The target is large ribosomal subunit protein bL9 from an Actinomycetes bacterium.

Target sequence: MPDAVLLQDVAGVGSKGSVVAVSKGYLRNYLVPRKLAQPATKSSLAVAEQAVASQAAAKAQIAVHSAELAELLGNTTLTISRQAGDDGRLFGSVTNADVAEAIKEARGVDLDRRKIKLDEPIKQTGTFMVELELEGGVAATVKTMVVAQ

Starting minibinder sequence: DRIRREMYMMLSRMNKRELAREFRIAKREVERFWGLFSREDRRIARALIKDVRKLIREVDPDDEEGVRELRQDLYGLLLHIEDTLEAARRSQ

Nothing here is measured by experiment; all structures and binding effects are computational predictions.

The first mutant combines Y8R, Q72G and H80Y. In the binder's helix 1, Y8 hydrogen-bonds to the backbone of target G12. In helix 4, Q72 touches target M1, V22 and Y26 and bonds to the S23 backbone, while H80 bonds to target R34. Together, the edits are predicted to leave the binder holding the target far less tightly. No reliable bound structure emerges, and the loss cannot be assigned to one edit.

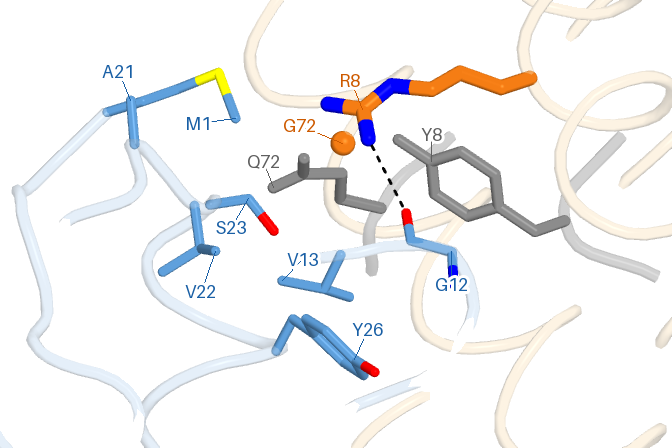
Q72G and Y8R near target G12, V22, S23 and Y26, with old side chains gray, new ones orange and target residues blue. Dashes in these pictures mark polar contacts in a single prediction; only those that persist from model to model count as bonds in the text.

D73Q changes a helix 4 aspartate that hydrogen-bonds to target S23 and the backbone of G25 and Y26. Where this edit is made, predicted affinity drops sharply. The binder's placement becomes uncertain. A short, negative side chain likely suits the backbone amides at the start of this target helix, and glutamine is both longer and neutral.

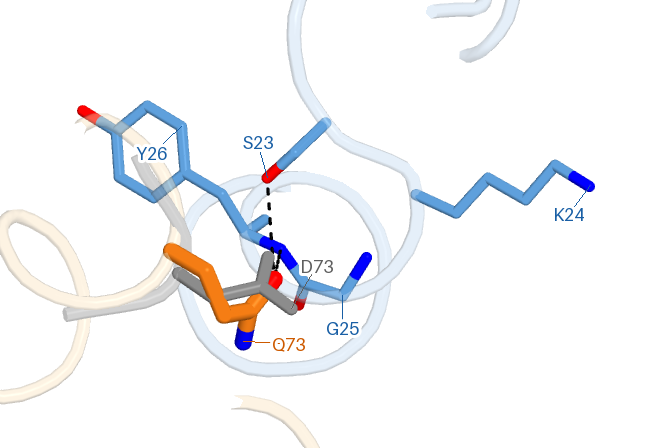
D73Q beside target S23, K24, G25 and Y26.

L79Y replaces a helix 4 leucine lying against target Y26 and Y30. This variant shows greatly reduced binding in the prediction. It has no dependable bound structure, perhaps because a third aromatic ring cannot fit beside the two target tyrosines.

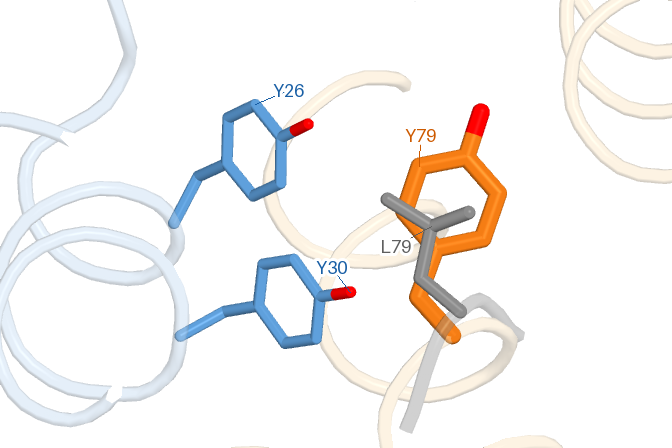
L79Y with target Y26 and Y30.

The next mutant carries I44M, D60S and R68E. Binder I44, in helix 3, grazes target N29 and P33; D60, in a loop, has no lasting target contact; and R68, in helix 4, touches target M1. Should the binder carry all three, its affinity is expected to rise, and this becomes the working design. M44 rests against target P33, E68 still touches target M1, and S60 stays out of the interface. Flexible methionine may fit the proline ring better, though its contribution is not isolated.

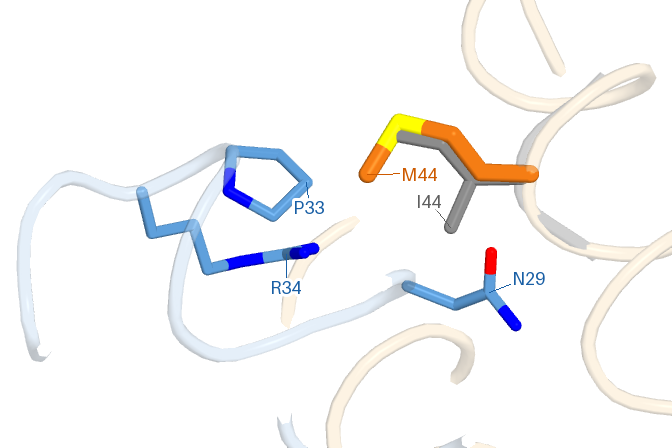
I44M near target N29, P33 and R34.

R5V, Y8R and D83Y come together. In helix 1, R5 brushes target A11 and G12, and Y8 touches G12. In helix 4, D83 hydrogen-bonds to target Y30 and forms a salt bridge with R34. The prediction is that these edits leave the binder binding far less tightly. No trustworthy complex results. Losing the salt bridge is a plausible cause, but the helix 1 edits may also matter.

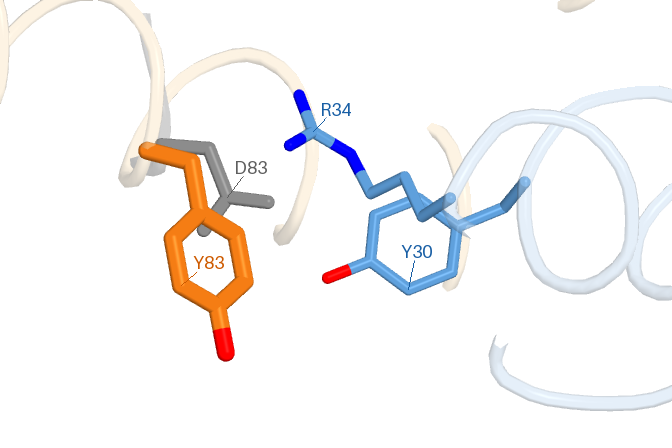
D83Y beside target Y30 and R34.

Another mutant joins Y8K, L48V and D73E. Binder Y8 touches target G12, L48 in helix 3 touches target N29, and D73 bonds to target S23, G25 and Y26. Where these edits are made, computed affinity falls steeply. All three new residues keep those partners, and binder H80 gains a bond to the target N29 backbone. However, binder D51 and Y75 lose their bonds to target N29 and A11, respectively, and binder Q72 leaves target Y26. The longer glutamate may nudge the binder out of register, although any of the edits could contribute.

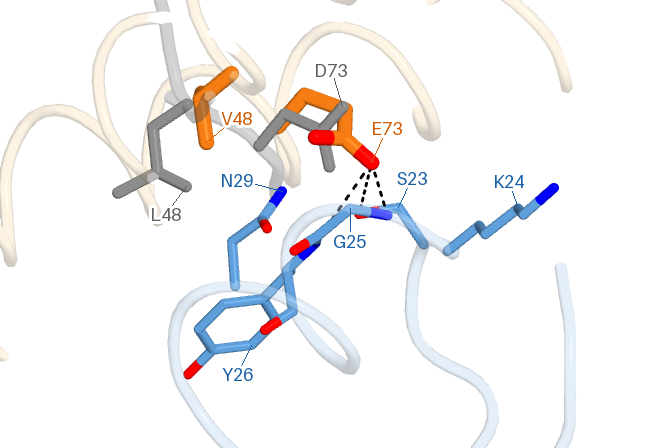
D73E and L48V with target S23, G25, Y26 and N29.

E68Y changes the helix 4 glutamate that touches target M1. The variant shows reduced predicted binding. Tyrosine still meets M1, but the binder's neighboring E69 no longer does, suggesting that the ring crowds this edge of the interface.

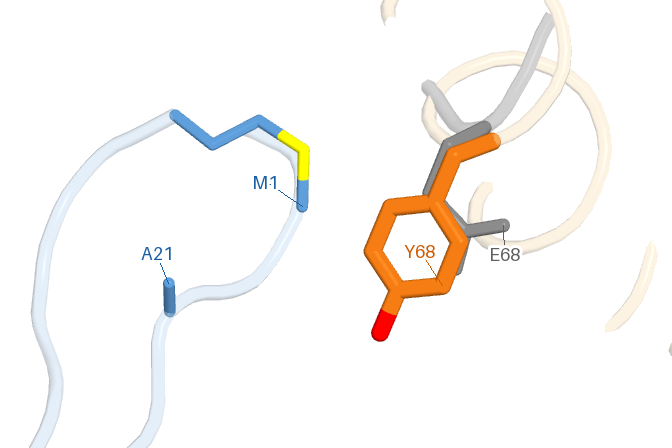
E68Y near target M1 and A21.

L79E puts an acid in place of the leucine against target Y26 and Y30. Should the binder carry it, affinity is predicted to rise, so the edit joins the working design. E79 keeps contact with both rings and adds a hydrogen bond to Y26. Binder Y8 and Y75 now reach target V13 and binder H80 reaches target Y30, while D73 gives up its bond to target G25. Glutamate probably works because its carbon stem lies along the rings while its tip accepts a bond from a tyrosine hydroxyl.

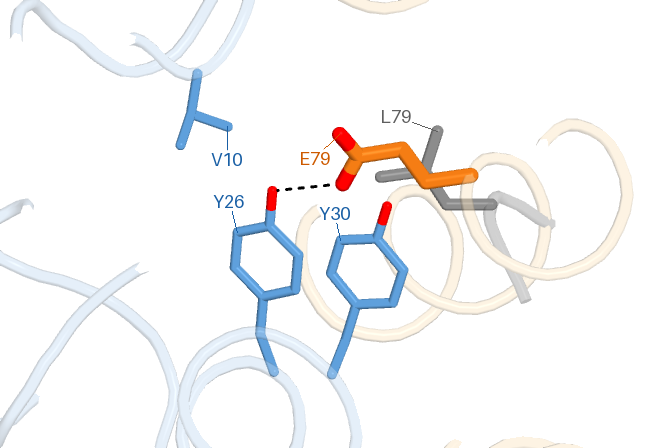
L79E with target V10, Y26 and Y30.

Q72F, G76A and E79V all alter helix 4. Q72 touches target V22 and Y26 and bonds to the S23 backbone, G76 lightly meets target Y26 and Y30, and E79 touches both tyrosines and bonds to Y26. As modelled, the trio leaves the binder gripping far less tightly. The complex is too uncertain to read. Lost hydrogen bonds and added bulk around target Y26 are both possible reasons.

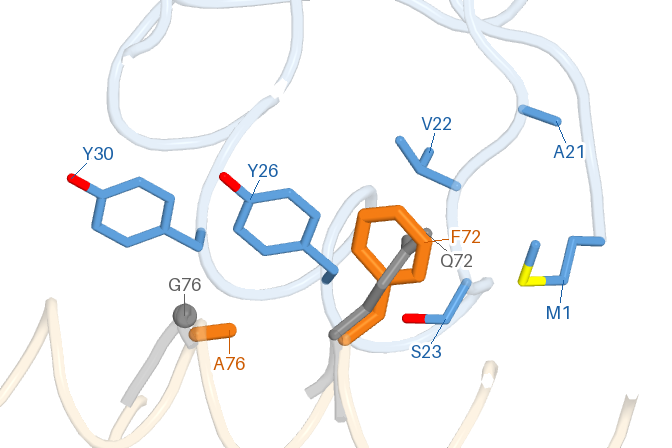
Q72F and G76A near target V22, S23, Y26 and Y30.

D73A trims the aspartate that bonds to target S23 and the Y26 backbone and lies against G25. Where this edit is made, predicted affinity plunges. The binder sits differently, with A73 just grazing target G92, outside the original site. Together with D73Q, this suggests that the aspartate anchors the binder in position.

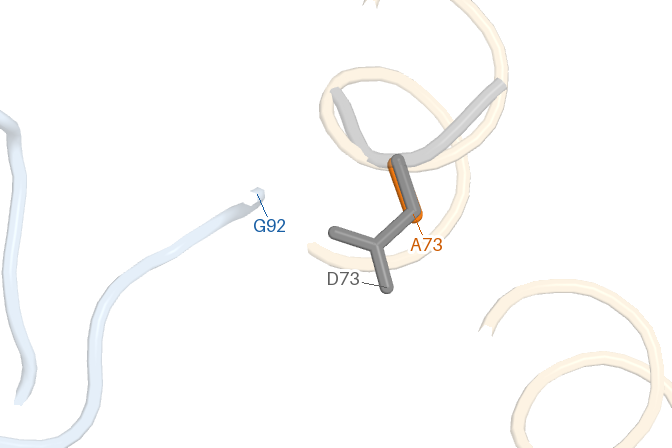
D73A near target G92, with the old binder laid onto the new pose.

E79R reverses the charge of the residue that bonds to target Y26 and touches Y30. This variant shows much weaker computed binding. Arginine bonds to Y30 but leaves Y26, and binder Y75 loses contact with target V13. Like tyrosine, it may be too large here, and its positive charge may suit a surface bearing target R34 poorly.

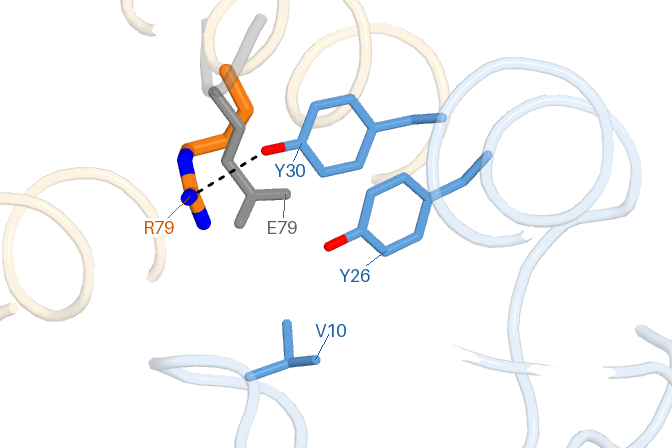
E79R with target V10, Y26 and Y30.

H80D replaces the helix 4 histidine that touches target Y30 and hydrogen-bonds to R34. Should the binder carry this edit, its affinity is expected to fall a long way. No credible bound arrangement appears, so contacts cannot explain the result. An acid near an arginine looks attractive, but placing it among binder E79 and D83 may concentrate too much negative charge.

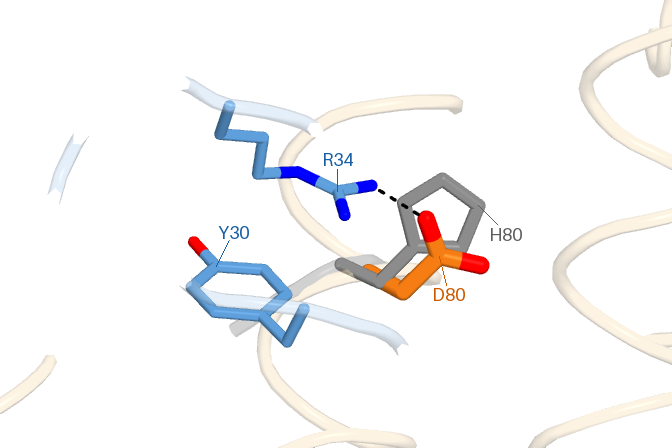
H80D beside target Y30 and R34.

H80N swaps the same histidine, with its contacts to target Y30 and R34, for an amide. The edit is predicted to leave the binder binding more tightly, and it enters the working design. N80 preserves both contacts, binder D41 gains a salt bridge to target R34, and binder M44 reaches target N29. A compact, neutral side chain may let helix 3 settle closer without the extra charge that aspartate brings.

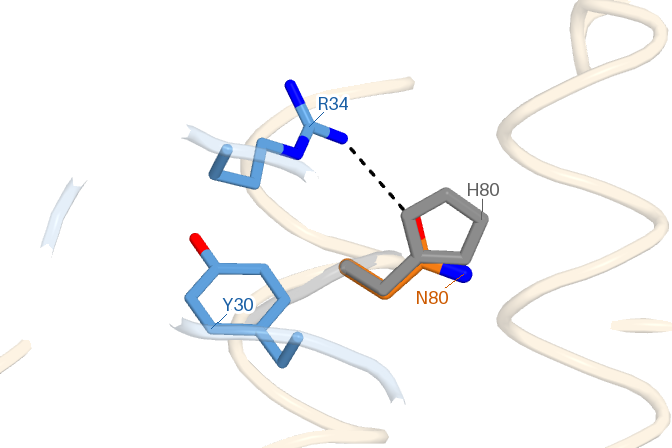
H80N beside target Y30 and R34.

G76I adds a branched side chain where the binder's glycine only skims target Y26 and Y30. With this edit, modelled affinity drops heavily. The binder cannot be placed with any certainty. Glycine's light contact likely reflects a close approach of helix 4 that leaves no room for isoleucine.

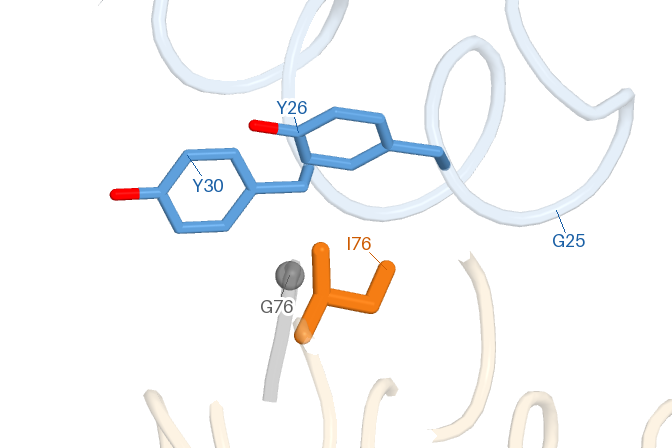
G76I near target G25, Y26 and Y30.

Y75F removes the hydroxyl from a helix 4 tyrosine that bonds to the target A11 backbone and touches V13 and Y26. The variant shows about the same predicted binding and is not carried forward. Phenylalanine retains only the Y26 contact, which suggests that the other two add little.

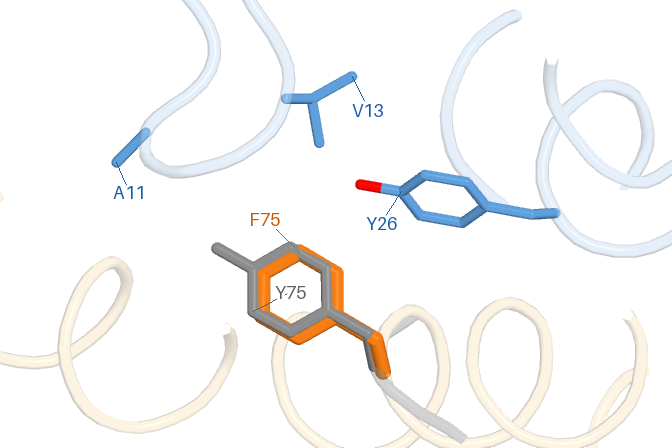
Y75F with target A11, V13 and Y26.

S91A changes a serine at the end of helix 4 that makes no persistent target contact. Should the binder carry it, predicted affinity holds roughly steady, and the working design keeps serine. Alanine does not engage the target either, as expected this far from the interface.

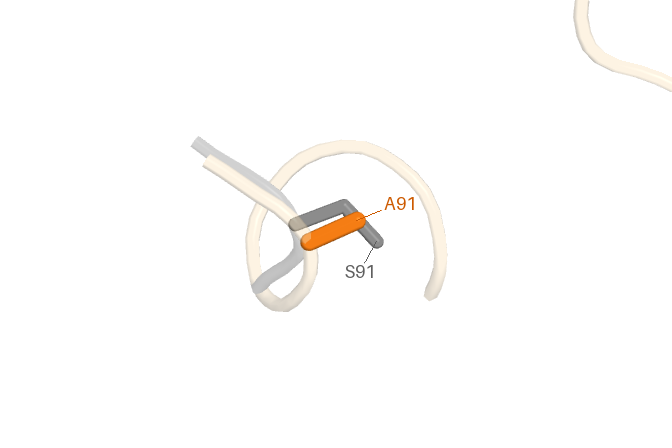
S91A, with no target residue close enough to draw.

The best design overall carries I44M, D60S, R68E, L79E and H80N. It is predicted to bind far better than the starting design, with a confidently modelled interface.

Final sequence: DRIRREMYMMLSRMNKRELAREFRIAKREVERFWGLFSREDRRMARALIKDVRKLIREVSPDDEEGVEELRQDLYGLLENIEDTLEAARRSQ

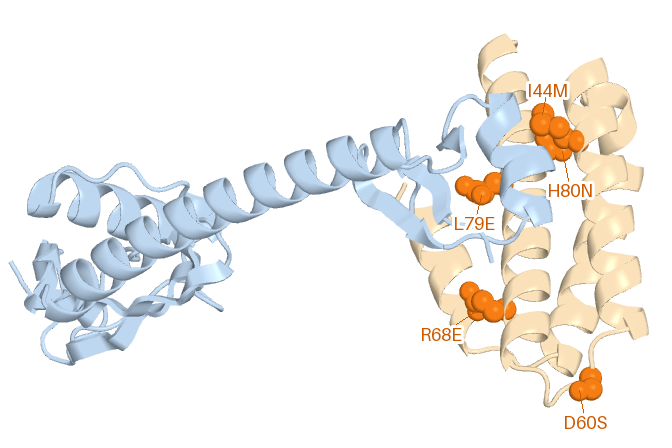
The whole final complex, with the target pale blue, the binder pale orange and side chains that differ from the start as orange spheres.

The predictions favor a binder that lays helix 4 along target S23 to R34, with small or medium polar side chains at the key positions. On the binder, that means aspartate at 73 for target S23 and the Y26 backbone, glycine at 76 for clearance, glutamate at 79 for target Y26 and Y30, and neutral asparagine at 80 for target Y30 and R34. Either tyrosine or phenylalanine serves at 75. Binder Q72, D83 and Y8 also look worth keeping, although they are changed only alongside other edits. Helix 3 lends support, with D41 and D51 pairing with target R34 and R28, respectively, and M44 and L48 covering the patch at target N29 and P33.

The predictions argue against lengthening or trimming binder D73, adding bulk at 76, and placing tyrosine or arginine at 79, aspartate at 80 or tyrosine at 68. Acids appear to suit this target only at particular positions: predicted binding improves with one at 79 and falls sharply with another right beside it.